# Minibinder design against a type I restriction modification specificity protein

The target is a type I restriction modification DNA specificity domain-containing protein from Methanobrevibacter.

Target sequence: MKTTLDQIAEISIGASISRYSKKYDGEKQKIDVLYCKVDEFYTREGDIAKDIDSKYLTQNGDVIFRLSSPQVAISISENSEIPEGVVVSSKFVIIKPRDVNPDFLAELLNSNIARNQIQKFSEGIIKQIKKNDVARLKFEIPSLEEQKEYVEYINLINKEIKLQKQLLKENIDLKEGIIQKSQGVE

Starting binder: SSLDTEKLKVLLRILKRQVKKNKDTKNGKEYKRRYKSIKRRGEKAIAEGDILKIMAITREGEALKFEM

Co-folded model of the target and the binder:
């Protein structure tokens, strides 16, 4: 049975960075800020209001979802590439699942099931969605035990994908090196 | 490798659950028969350390999962 995301999670928009950085007249701190280029999340240190509300910082169990195309999600855990305590801007929503595995939810949001629904919201040339569009996304949510099994399997697949990408890069470099050697390059 | 073995082990647990959920459906008996074959051959391949068989059986199991 399908449910809407807002029935199984609390969804909030991130901080206005302009308000908490460039236009902020109080004491600032150096703190990591979340960015996403294409489909890769990363952090970069910024000068952000020292009194920024902790609700705008990543917490373990959060799912962060980008509102502009390509929409991509990441889950936050002790072992994730993006740690706790990172400032989330209003380019993202912060999703706090209730009785749903965050890794499973991130995979749902990154799936064609989510993408196909998002495409219906943005008919025409508009490539950005709103918080309420995310809230209306519909998914079938299996038991927590099933979610953990799927995540466990997907994590093994992701490890395999990473190794395959490393091998591909090595083979591309090898091919280039062979050709350069044939032309007298060392 | 240990990754291929772990993938098959996890997949077998998923298949067991899905076969149980589908036991009273139209194709439930066929799914159970295919699962039992995949499990038997998969466990043998793991015991033998036969990585190519592990990978092939994993593909069979994934196909069964998508059908259910």

Every structure and outcome here is computed, so nothing said about binding comes from a measurement.

## E to D at position 62

This swap is disfavored by the calculation. In the parent sequence, E62 on the binder's third helix hydrogen bonds to target Y153, while the variant cannot be placed reliably on the target. Aspartate keeps the charge but is one carbon shorter, so it may fail to reach the tyrosine.

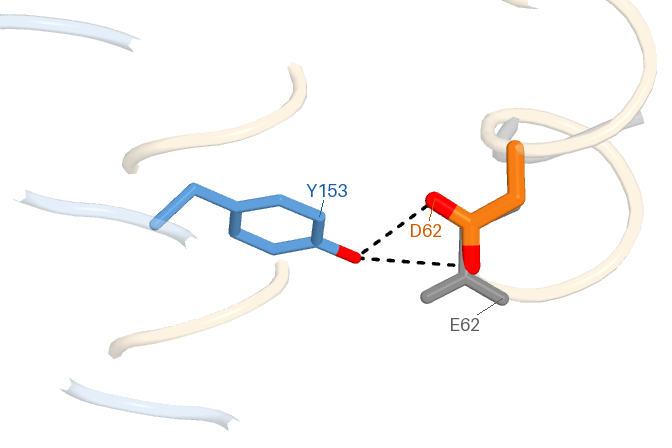
E to D at binder position 62 with target Y153, showing the old side chain in gray, the new one in orange and the target in blue. The close-ups each come from a single predicted structure, whose polar contacts are dashed; the description keeps to bonds found in a majority of the models.

## K to A at position 7, L to P at position 11, R to K at position 13

The calculation disfavors this combination. In the parent's first helix, K7 lies against target Y153 and L156 and forms a salt bridge with E160. Binder L11 also touches Y153, and R13 pairs with target E152.

The variant has no dependable binding mode. Alanine removes reach and charge, and proline tends to break helices, but no single swap can be blamed.

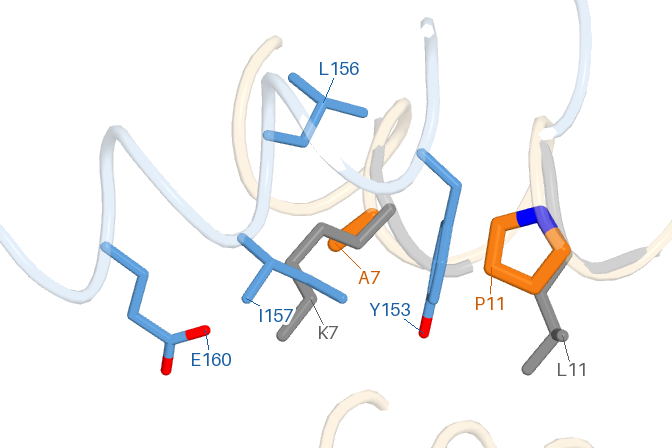
K to A at position 7 and L to P at position 11, overlaid on the parent's pose, with target Y153, L156, I157 and E160.

## Q to R at position 18

Arginine here is disfavored. Q18, on the binder's first helix, hydrogen bonds to target E146 and Y150, and without it the modelled complex becomes uncertain. A positive charge near E146 looks attractive, but glutamine's compact amide, which both donates and accepts hydrogen bonds, probably fits better.

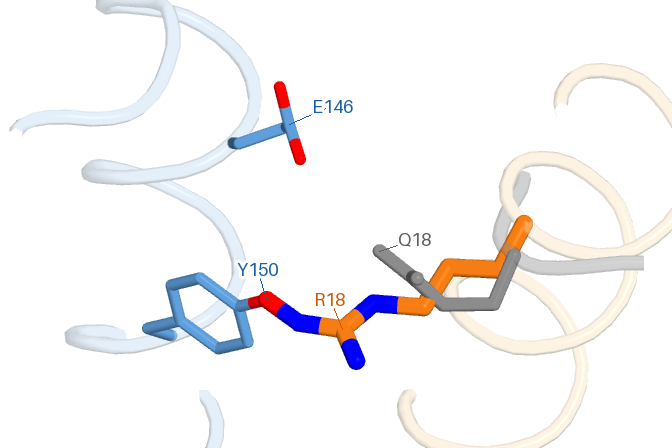
Q to R at position 18, with target E146 and Y150.

## K to R at position 7

Though conservative, this swap is disfavored by the calculation, and no trustworthy pose emerges. Arginine could in principle keep the salt bridge with target E160. Its broad, flat tip may be harder to accommodate where lysine's slim chain runs past target Y153 and L156.

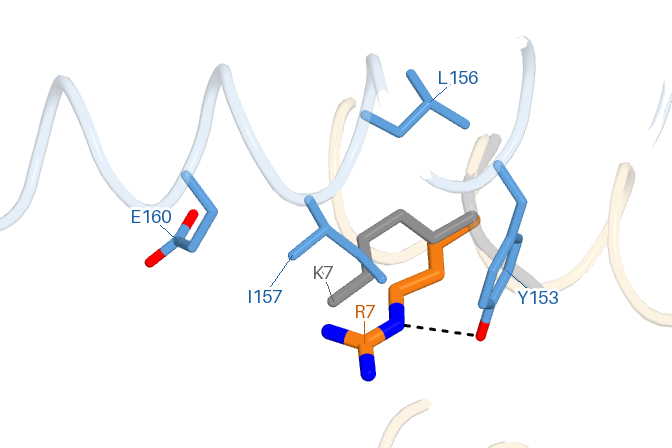
K to R at position 7, with target Y153, L156, I157 and E160.

## R to W at position 13, R to K at position 17, K to R at position 65

Together these swaps are disfavored. In the parent, R13 pairs with target E152. R17, a turn further along, lies against target E145, E146 and E149, forming salt bridges with E145 and E149. On the third helix, K65 rests against target Y150.

The variant's placement is unresolved. Tryptophan cannot preserve the bridge to E152, but its effect is inseparable from the other changes.

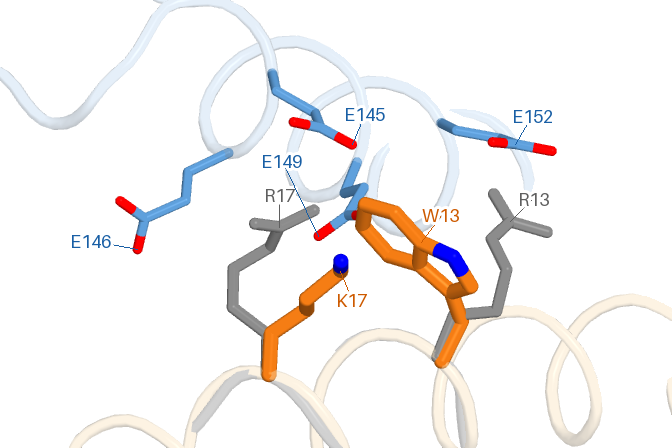
R to W at position 13 and R to K at position 17, overlaid on the parent's pose, with target E145, E146, E149 and E152.

## R to E at position 17

The calculation disfavors this charge reversal and finds no convincing complex. The swap replaces arginine's salt bridges with a negative charge facing target E145, E146 and E149, so repulsion is the likely cause.

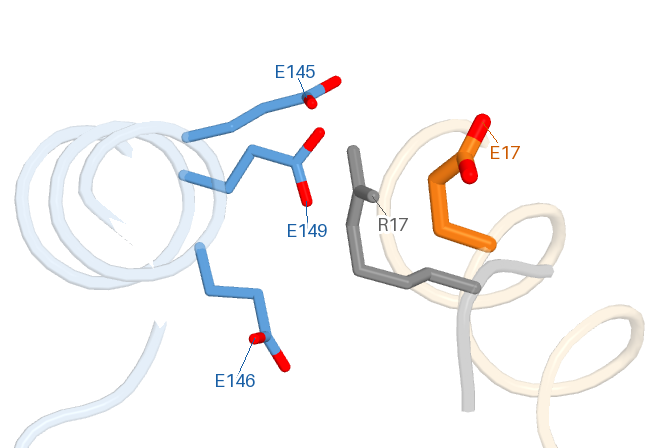
R to E at position 17, with target E145, E146 and E149.

## K to E at position 7

This variant is disfavored, with its position on the target left uncertain. Glutamate would face target E160, which already has binder D4 nearby. Since arginine also loses here, the site seems to need lysine's shape as well as its charge.

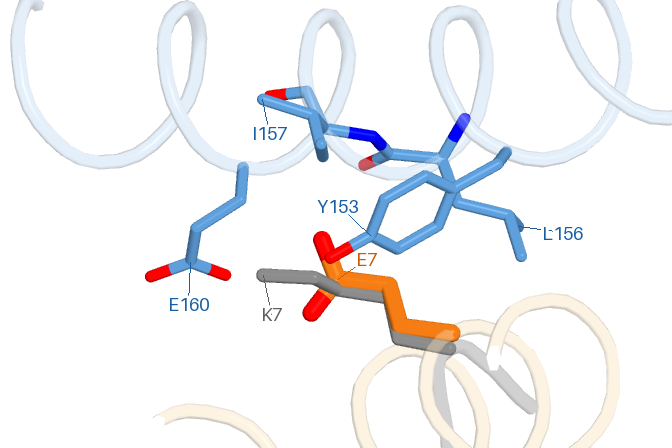
K to E at position 7, with target Y153, L156, I157 and E160.

## K to F at position 65

Phenylalanine is strongly favored by the calculation, and this variant becomes the parent sequence. Both the old and new side chains contact target Y150. An aromatic ring plausibly gives that tyrosine a broader, more rigid nonpolar partner than a flexible, charged lysine does. Elsewhere, binder R17 stops resting against target E145.

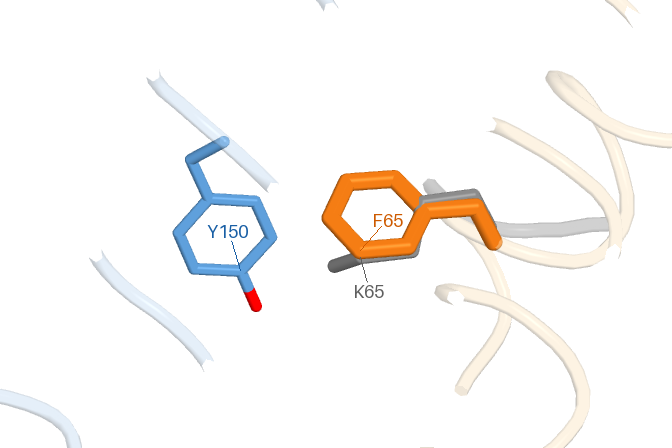
K to F at position 65, with target Y150.

## E to Y at position 62

Against the new parent, this swap is heavily disfavored. E62 supplies a hydrogen bond to target Y153, whereas the tyrosine variant has no reliable pose. With both a shorter acid and a bulky aromatic losing, the position appears to need a carboxylate at glutamate's reach.

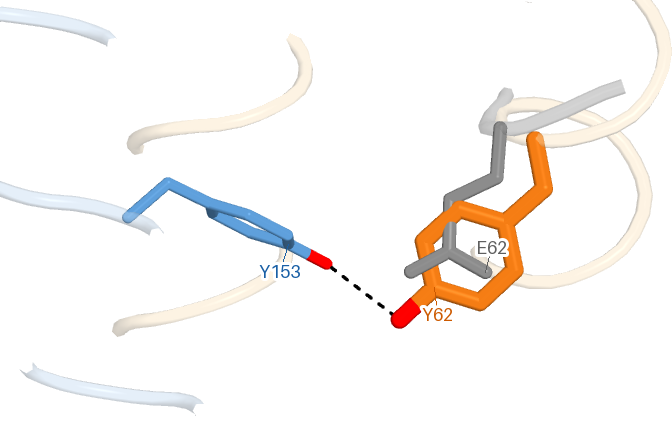
E to Y at position 62, with target Y153.

## R to I at position 17

The calculation favors isoleucine, and the swap is carried forward. In the parent, R17 touches target E146 and forms a salt bridge with E149. I17 gives up that bridge and nestles against E145 and E146, presumably along their nonpolar stems.

The neighboring binder residues adjust: R13 gains contact and a salt bridge with target E149, and K21 settles against E146. Position 17 therefore seems able to drop its positive charge when neighbors pair with the acids, although the earlier glutamate result argues against making it negative.

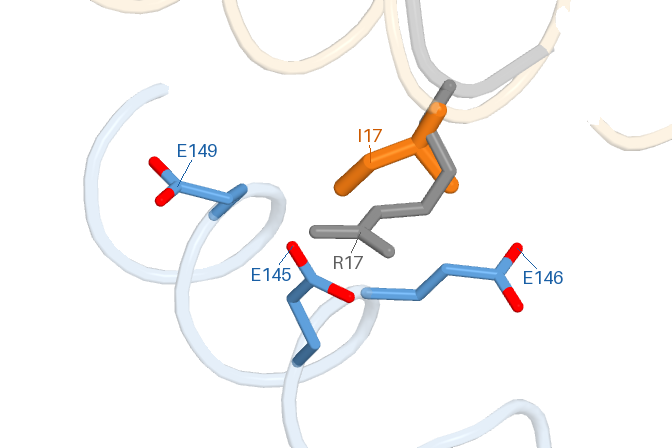
R to I at position 17, with target E145, E146 and E149.

## L to I at position 3

The calculation is essentially indifferent to this swap, so the parent stays. L3, at the start of the binder's first helix, contacts target L156, K159 and E160. I3 keeps only E160, and binder V10 loses touch with L156. The lost contacts cost little, suggesting that this end of the interface is forgiving.

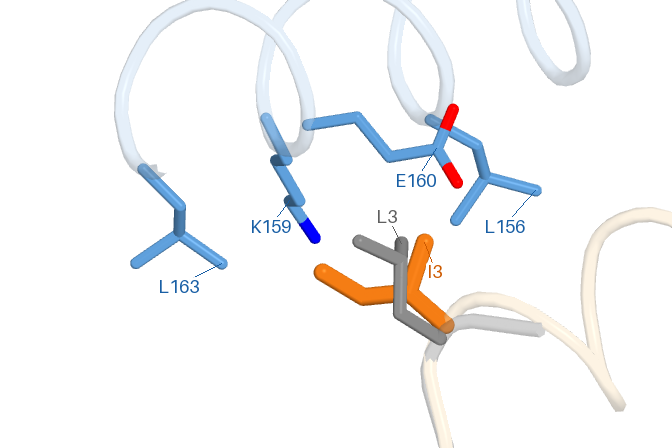
L to I at position 3, with target L156, K159, E160 and L163.

## L to F at position 11

This variant is disfavored by the calculation. Leucine and phenylalanine both sit against target Y153, so the contacts do not explain the drop. The larger ring may fit awkwardly beside a tyrosine that also meets binder K7, V10, I14 and E62.

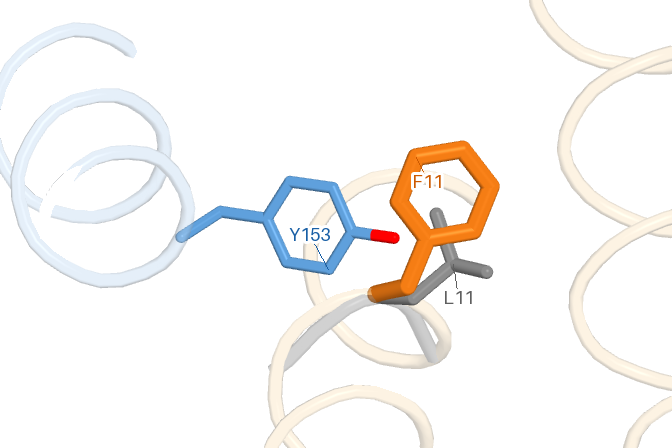
L to F at position 11, with target Y153.

## L to I at position 3, T to S at position 25, A to K at position 63

These swaps come out about neutral and are not kept. I3 only grazes target L156, K159, E160 and L163, and binder V10 again loses L156. Position 25, in a loop, and position 63, on the third helix, make no lasting target contact before or after. The outcome matches that of the position 3 swap alone.

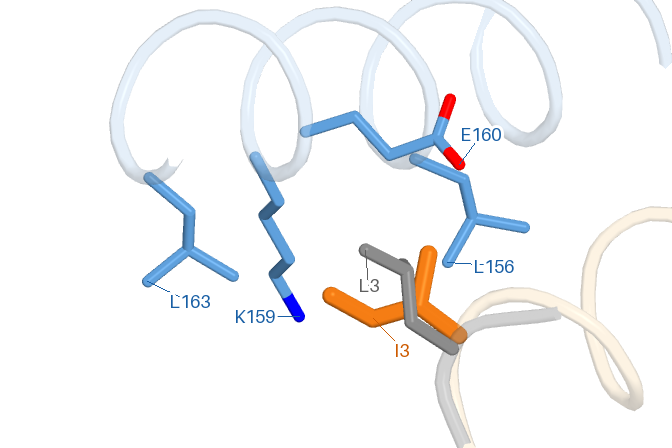
L to I at position 3, with target L156, K159, E160 and L163.

## N to K at position 22, K to E at position 36, L to E at position 52

This combination is favored by the calculation and becomes the parent sequence. The positions lie on the binder's first, second and third helices respectively, and none consistently touches the target in either design, so contacts cannot account for the gain. Altered surface charge or helix stability might contribute, but no swap can be credited individually.

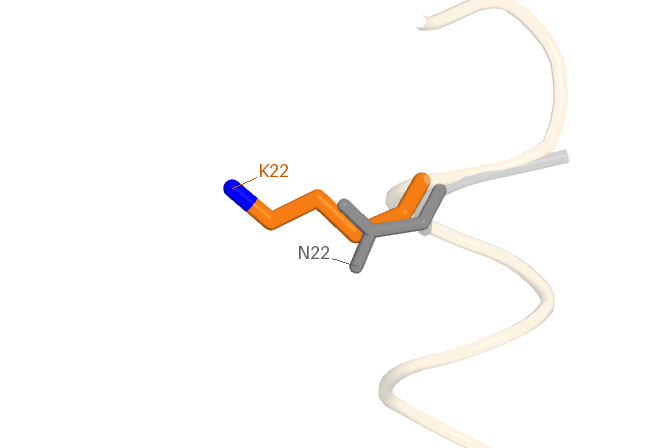
N to K at position 22, with no target residue close enough to be drawn.

## L to F at position 11

On the updated parent, the calculation again disfavors phenylalanine. F11 still contacts target Y153, as L11 does. The same result in both backgrounds strengthens the inference that leucine's size and shape suit this spot better.

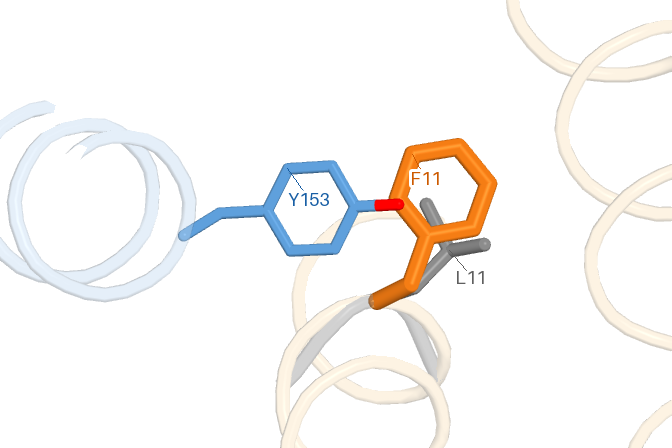
L to F at position 11 in the updated parent, with target Y153.

## What the predictions favor for this target

The best design carries K to F at position 65, R to I at position 17, N to K at position 22, K to E at position 36 and L to E at position 52. It is strongly favored over the starting binder, and its interface is predicted with confidence.

Final binder: SSLDTEKLKVLLRILKIQVKKKKDTKNGKEYKRRYESIKRRGEKAIAEGDIEKIMAITREGEALFFEM

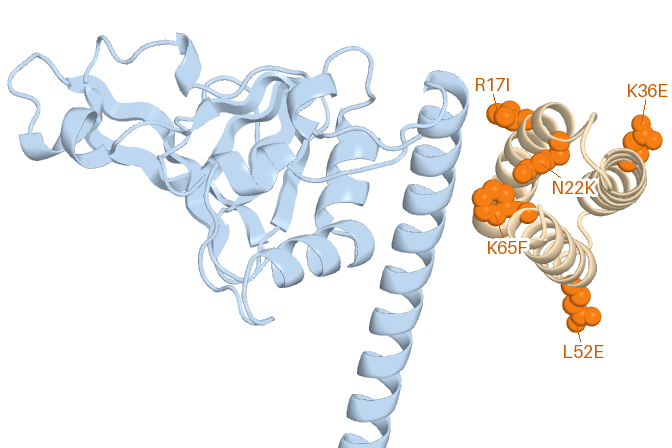
The whole final complex, with the target in pale blue, the binder in pale orange and the side chains that differ from the start as orange spheres.

The modelled site is a helical stretch of the target from E145 to L163, where Y150, Y153 and L156 sit among glutamates. The binder covers the nonpolar part with aliphatic L3, V10, L11 and I14, although V10 and I14 are never varied. The largest predicted gain comes from aromatic F65 against target Y150.

Around this core, the predictions favor keeping E62 for its hydrogen bond to target Y153, Q18 for its bonds to E146 and Y150, and K7 for its reach to E160. They prefer nonpolar isoleucine at position 17, flanked by R13, which pairs with target E149 and E152, and K21, which pairs with E146. Position 3 tolerates leucine or isoleucine.

The predictions argue against acids at binder positions 7 and 17, arginine at 7 or 18, aspartate or tyrosine at 62, and phenylalanine at 11.